# Shaping a minibinder for a Methanospirillum DUF86 protein

A glutamate sits on one of the target's helices with an aspartate close on one side and a stretch of leucine, phenylalanine and valine on the other. This meeting of negative charge and greasy surface marks our site on a DUF86 domain-containing protein from Methanospirillum. The binder is a 78-residue minibinder.

Target sequence: MRSWILYLHDINEAISLISEFIDDLTLEEFSHDKKTMSAVRDQIMIIGEAVNHLPNEILSEYPGIPWRDIVGMRNVLVHSYFRTDPELLFLVATERLVSLSPIIISMISKYSP

Starting binder: HPSRKELKEMADKIIDELKKREKKLKAKGKLSDRTKKVLDFIYKKVDSFFESDDDDDDDLDEAYNYLMQIDHLKFFLQ

This is the structural model for those sequences.
């Protein structure tokens, strides 16, 4: 097994956890739920770290995915979180990261032995 | 940070871009009610930075930091 494939599994699990943590929360409910915000932020940081370990050759096969922005979002969201901007965290979590799951699953299928 | 005038020009550009992306998502049937409400919250918050002419440097720093985060995150609204 190629060692970097384990990071694809980490990404997929983190996306699944984010979806579970947010479930049907509204922005207002999320904004008052510091435990859930912390858990979501941790999973987003795990995704960024995992993407940073993927080979550039593999990333280049999926140019429609904003890999550079995904890796960098932990810096943006750490500043946002500590300055109480939960709407930015919620936006990333609810619309875009969940949409990556089918693509990550496809990559796992393609590159797994 | 940029001047208040420069920040207002930045804000106008960034909000215009977000509204264009929102319109595209709506046209594709991919604009959830939750996303619509978040975008409306963002638009209102940005407008609030410029409702008074008597901003201090800390207020302008806050506005600048918020705008930079939005500008970075807009790529997630495709």
């Amino acid at each position: 097994m190629r060692s970097w494939i384990l990071y694809l599994h980490d990404i997929n699990e983190a996306i699944s956890l984010i979806s579970e943590f947010i479930d049907d929360l509204t922005l207002e409910e999320f904004s008052h739920d510091k435990k859930t915000m912390s858990a979501v932020r941790d999973q987003i940081m795990i995704i960024g770290e995992a993407v940073n370990h993927l080979p550039n050759e593999i990333l280049s096969e999926y140019p429609g995915i904003p890999w550079r922005d995904i890796v960098g979002m932990r810096n943006v969201l750490v500043h946002s979180y500590f300055r109480t901007d939960p709407e930015l965290l919620f936006l990333v979590a609810t619309e875009r990261l969940v949409s990556l799951s089918p693509i990550i699953i496809s990559m796992i299928s393609k590159y797994s032995p | 940070h940029p001047s208040r005038k420069e920040l207002k020009e930045m804000a106008d550009k960034i909000i215009d871009e977000l509204k264009k992306r929102e319109k595209k998502l709506k046209a594709k049937g991919k604009l959830s009610d939750r996303t619509k409400k978040v975008l409306d919250f963002i638009y209102k918050k940005v407008d609030s930075f410029f409702e008074s002419d008597d901003d201090d440097d800390d207020d302008l720093d806050e506005a600048y930091n918020y705008l930079m985060q939005i500008d970075h995150l807009k790529f997630f609204l495709q």

All structures and binding outcomes here are computed predictions, and none has been measured. The binder lays its second and third helices across the site, where that glutamate is the target's E87. Each variant is built on the best design so far and compared with it.

## T35→R and F41→E

In binder helix 2, T35 hydrogen-bonds to target E95, and F41 rests on target L27 and E87. The binder receives T35→R and F41→E. The predicted outcome for binding is essentially no change, so the starting design stays.

R35 forms a salt bridge with target E95, but binder S32 loses its hydrogen bond there, and E41 puts negative charge beside target E87. Gains and losses may cancel.

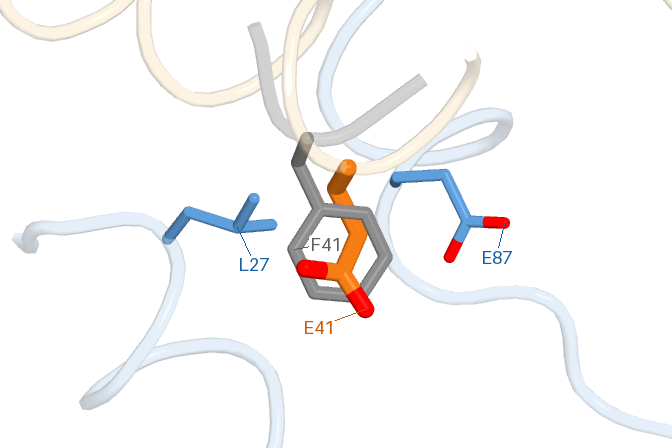
F41→E beside target L27 and E87, with the old side chain gray, the new one orange and target residues blue. Dashes in these pictures mark polar contacts in a single prediction; the discussion ignores those that don't recur across predictions.

## R34→H, L77→E and Q78→E

Binder R34 hydrogen-bonds to the target backbone at D23 and L25 and leans on target F90. In the binder's tail, L77 touches target L91, while Q78 only grazes the surface. This variant is predicted to be a far weaker binder.

H34 keeps target F90 but loses the backbone bonds, probably for lack of reach. E77 gives up a hydrophobic contact, which may add to the cost.

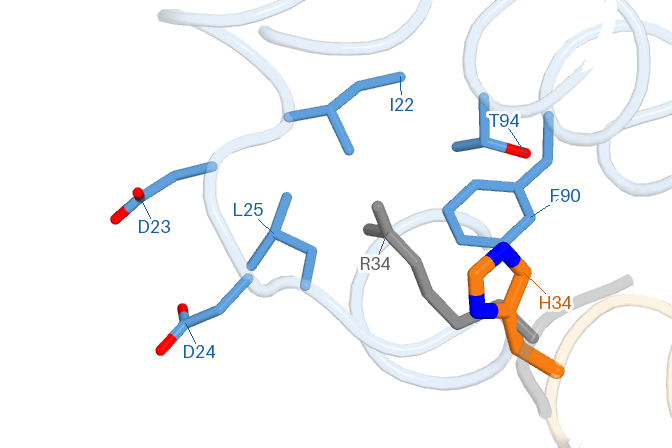
R34→H near target D23, L25 and F90.

## K45→Q and F76→M

Binder K45 forms salt bridges with target D85 and E87, and F76 nestles among target D69, I70, M73 and R96. With K45→Q and F76→M, the modelled binder appears to bind far less tightly.

No reliable placement emerges. Losing either the positive charge or the aromatic ring could be responsible.

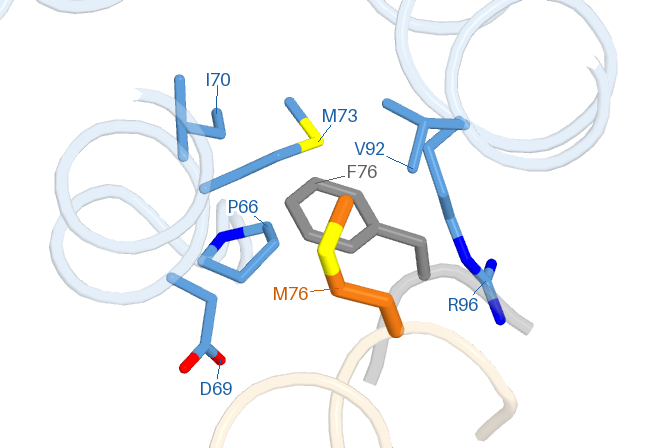
F76→M among target D69, I70, M73 and R96.

## R34→L, V38→I and L73→M

Binder R34 holds the target's loop backbone, V38 sits against target L27, E87, F90 and L91, and L73 meets target L88 and V92. Should these mutations be made, recognition of the target is expected to deteriorate sharply.

A leucine side chain cannot make arginine's hydrogen bonds, and I38 loses target L27 and F90. The new methionine keeps the old partners, so helix 2 is the likelier source of trouble.

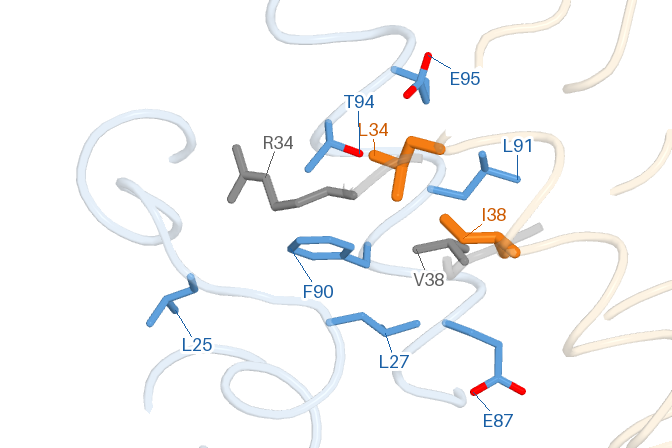
V38→I and R34→L near target L25, L27, F90 and L91.

## F41→W, Y66→I and F76→W

Binder F41 touches target L27 and E87, and F76 sits by target I70 and M73. Binder Y66 lies over target D85, E87 and L88, hydrogen-bonding to E87. Put simply, these mutations are predicted to make the binder stick far less tightly.

The complex is too uncertain to read. Isoleucine lacks tyrosine's hydroxyl, and the tryptophans may be too bulky.

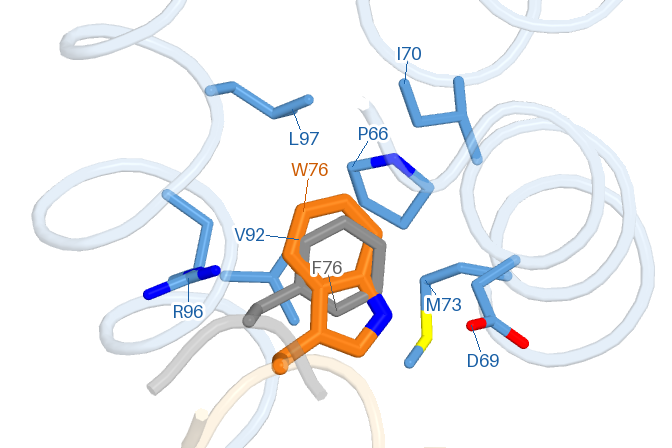
F76→W among target I70, M73, V92 and R96.

## V38→F, Q69→D and L73→M

Binder V38 faces target F90 and L91, Q69 touches target V76 and L88, and L73 meets target L88 and V92. All three are mutated together. The computed outcome for binding is a steep decline.

The binder finds no dependable position. Phenylalanine may crowd helix 2 off the surface, and aspartate may be repelled by the acidic site.

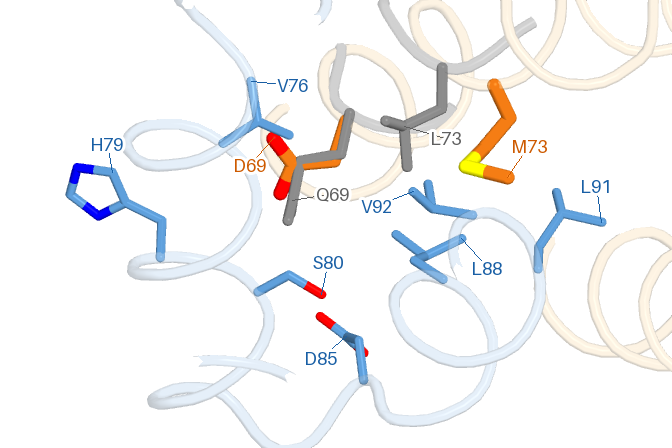
Q69→D and L73→M laid onto the earlier design's pose, near target V76, D85, L88 and V92.

## Y66→F and F76→Y

One hydroxyl leaves binder Y66, which hydrogen-bonds to target E87, and another joins F76, beside target I70 and M73. As a variant of the best design so far, this is a much weaker binder in the prediction.

There is no trustworthy structure to explain it. Plausibly, the swap removes a useful polar group and buries an unwanted one.

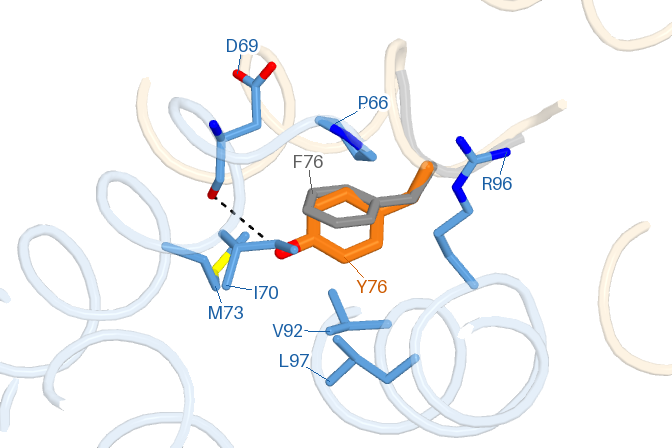
F76→Y among target D69, I70, M73 and V92.

## E62→R and L73→V

In binder helix 3, E62 has no lasting target contact, while L73 touches target L88 and V92. With E62→R and L73→V, the modelled binder appears to bind more tightly, and both mutations carry forward.

V73 meets target M73, L91 and V92, and the binder's tail gains contacts with target E95 and R96. The shorter side chain may let the helix settle, while arginine may suit the acidic surface even from a distance.

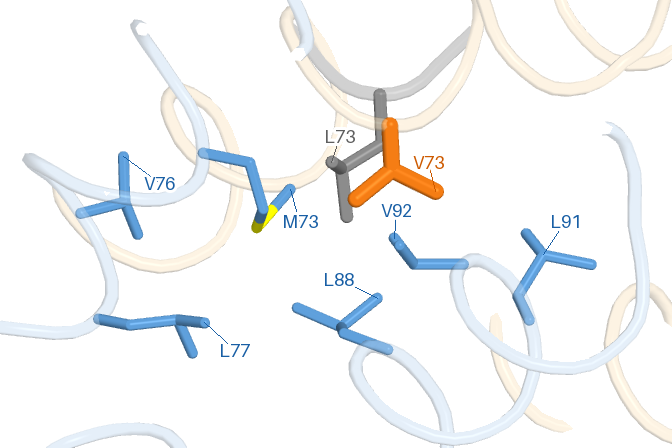
L73→V near target M73, L88, L91 and V92.

## V38→S, M68→E and F75→N

Binder V38 contacts target L27, E87, F90 and L91, M68 has no steady partner, and F75 rests on target D69. Should these mutations be made, recognition is predicted to improve. This becomes the best design so far.

Binder N75 and H72 now both hydrogen-bond to target D69, whose carboxylate probably prefers polar partners to a phenyl ring. S38 touches only target L91, suggesting that broad contact there is dispensable.

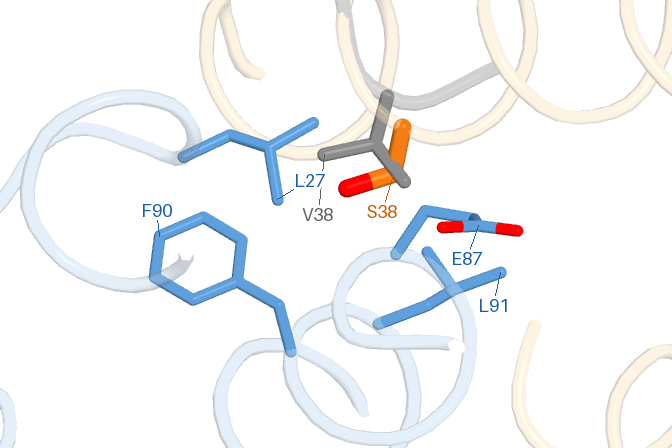
V38→S near target L27, E87, F90 and L91.

## L25→K, L39→D and I42→L

Binder L25 brushes target E95, L39 brushes target L91, and I42 sits on target L88. Put simply, this trio is expected to make the binder stick much less tightly.

The binder shifts, and its R34 leaves the target's loop for E95. K25 and D39 make no steady contact, and L42 only a faint one. Putting a charge at the formerly hydrophobic position 39 may disturb the binder's own packing.

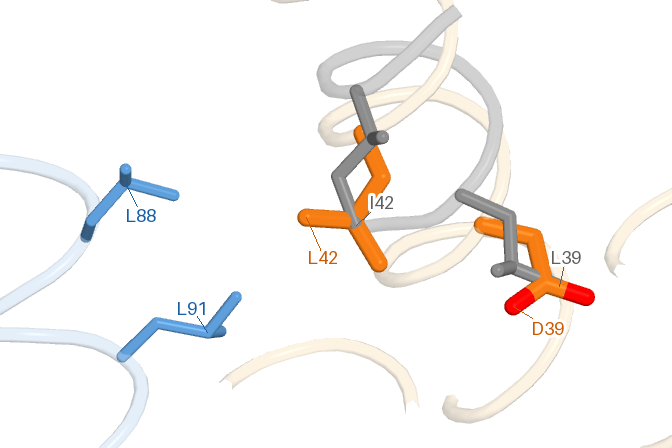
I42→L and L39→D near target L88 and L91, with the old binder laid onto the new pose.

## L25→K, F41→A and Q69→G

Binder L25 skims target E95, F41 covers target L27 and E87, and Q69 touches target V76 and L88. They become lysine, alanine and glycine. The predicted outcome for binding is an improvement, and all three mutations are kept.

K25 forms a salt bridge with target E95, and binder R62 gains one with target D85. A41 still touches target E87, while G69 hardly reaches the surface. The smaller residues may let the charges pair, though no mutation is tested alone.

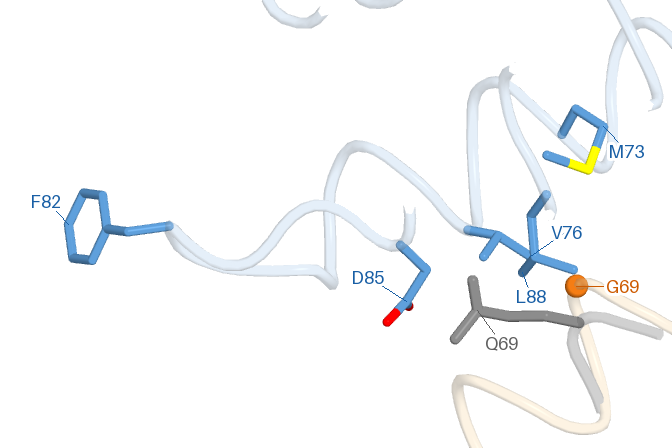
Q69→G near target M73, V76 and L88.

## S38→F, H72→N and Q78→E

Binder S38 touches target L91, and Q78 touches target R96. Binder H72 hydrogen-bonds to target D69 and lies against target G72 and M73. This variant is computed to be a far weaker binder.

No convincing arrangement appears, as with the earlier phenylalanine at binder position 38. Crowding is a reasonable suspect, but losing the histidine could also matter.

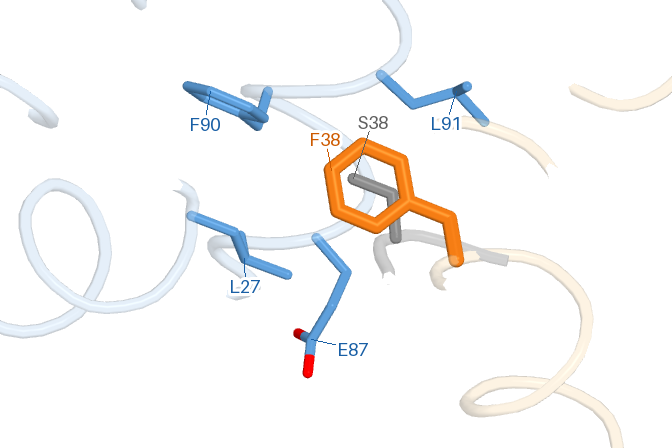
S38→F near target L27, E87, F90 and L91.

## S38→V, N65→Q and F76→W

Binder S38 meets target L91, N65 grazes target V76 and H79, and F76 fits among target D69, I70, M73, V92 and R96. With these mutations, the modelled binder appears to bind less tightly.

W76 reaches target L97 but loses D69 and M73, and Q65 stays peripheral. V38 regains its old partners, yet binder T35, A41 and I42 lose packing contacts. The larger side chains may prop the interface apart.

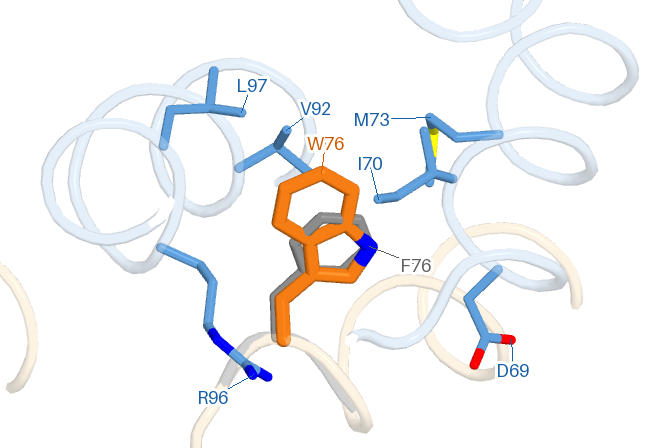
F76→W among target I70, M73, R96 and L97.

## R34→M, K37→Y and N75→F

Binder R34 bonds to the target's loop backbone, K37 lightly contacts target L27, and N75 hydrogen-bonds to target D69. Should all three be mutated, predicted recognition will deteriorate greatly.

The binder slides, with M34 on target E87 and L91, Y37 bonding to target D85, and F75 on target P66. Removing hydrogen bonds at both ends of the interface probably loosens its alignment.

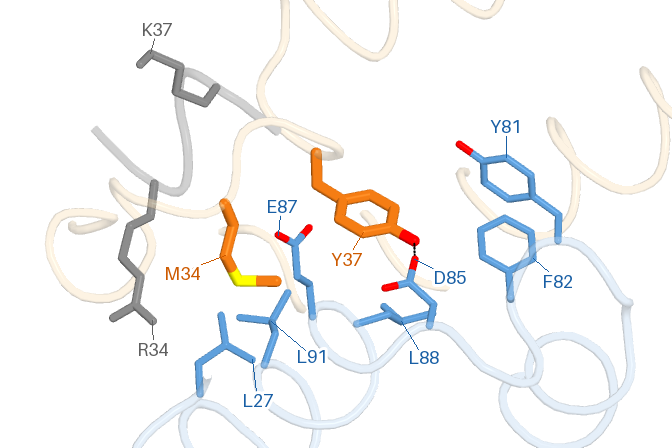
R34→M and K37→Y near target F82, D85, E87 and L91, with the old binder laid onto the new pose.

## L39→M and A41→G

Binder L39 just reaches target L91, and A41 rests on target E87. Put simply, L39→M and A41→G are predicted to make the binder stick less tightly.

M39 sits more firmly on target L91, but G41 nearly loses target E87. Binder Y66 also lets go of that glutamate, and R62 loses its salt bridge. Glycine may loosen helix 2, or methionine may tilt it.

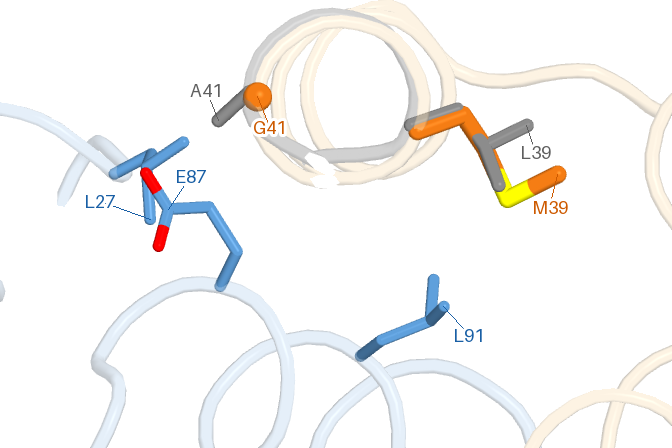
A41→G and L39→M near target L27, E87 and L91.

## K37→Q, Y66→F and G69→D

Binder K37 skims target L27, Y66 hydrogen-bonds to target E87, and G69 lies near target M73 and V76. All three are replaced. The expected outcome for binding is a large decline.

Q37 gains a backbone bond to target L27, but F66 cannot make tyrosine's hydrogen bond. The new aspartate lands near target D85, which loses its salt bridge with binder R62. Repulsion would fit both variants with aspartate here.

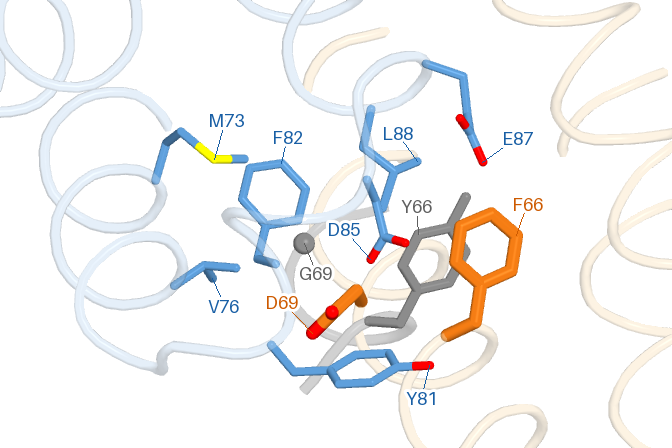
Y66→F and G69→D near target D85, E87 and L88.

## N65→Y and Q78→D

Binder N65 grazes target V76 and H79, while Q78 leans on target R96. This variant is predicted to be about as effective a binder as the best design so far, which stays in place.

Y65 settles against target H79, while D78 draws back from target R96. These may be minor trades at the rim.

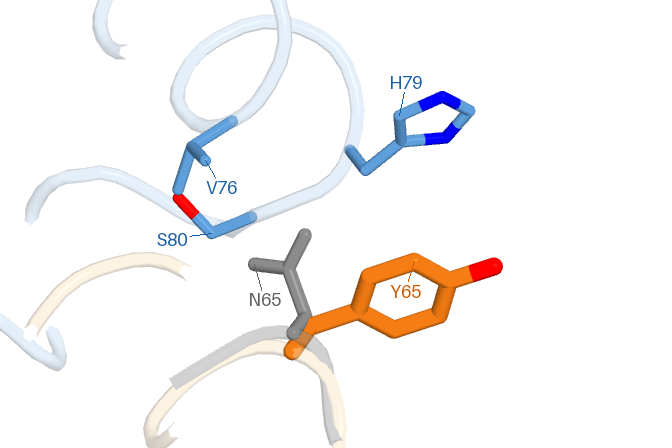
N65→Y near target V76, H79 and S80.

## S38→L, N75→L and L77→N

Binder S38 touches target L91, N75 bonds to target D69, and L77 rests on target E95. With these mutations, the modelled binder appears to bind far less tightly.

L75 loses the hydrogen bond, and N77 moves to target R96. L38 spreads across target L27, E87, F90 and L91 while binder T35, A41 and I42 lose packing contacts. This echoes S38→V and suggests that a larger residue acts as a wedge.

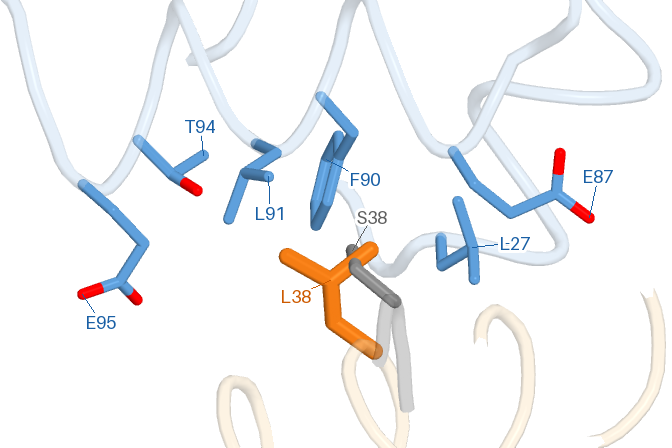
S38→L near target L27, E87, F90 and L91.

## What this target wants

The overall best design carries L25→K, V38→S, F41→A, E62→R, M68→E, Q69→G, L73→V and F75→N. It is predicted to bind far better than the start, with a confidently modelled interface.

Final binder: HPSRKELKEMADKIIDELKKREKKKKAKGKLSDRTKKSLDAIYKKVDSFFESDDDDDDDLDRAYNYLEGIDHVKNFLQ

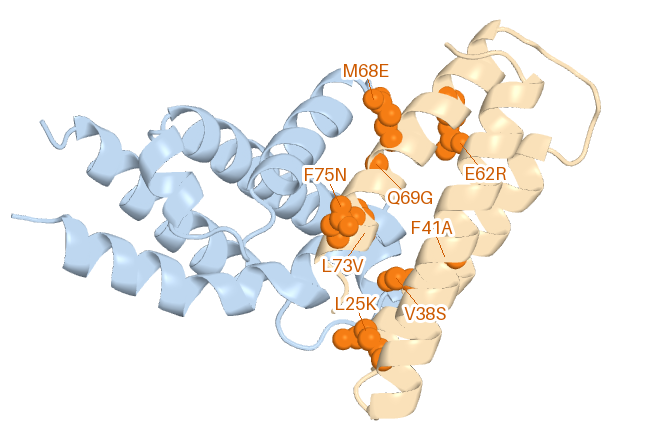
The final complex, with the target pale blue, the binder pale orange and side chains that differ from the start as orange spheres.

The predictions favor positive charges and hydrogen-bond donors facing the target's acids. Binder K45, R62 and Y66 serve target D85 and E87, binder K25 and T35 serve target E95, and binder H72 and N75 serve target D69. At one end, binder R34 reaches the target's loop backbone. At the other, binder V73 and F76 supply hydrophobic packing around target M73 and V92.

Between these anchors, the predictions favor small binder residues: serine at 38, alanine at 41 and glycine at 69. Because mutations always come in groups, each preference is an inference. On that evidence, the things to avoid in the binder are bulk at 38, aspartate at 39 or 69, a hydrophobic residue at 75, and replacing R34, Y66 or F76, even with a close chemical relative.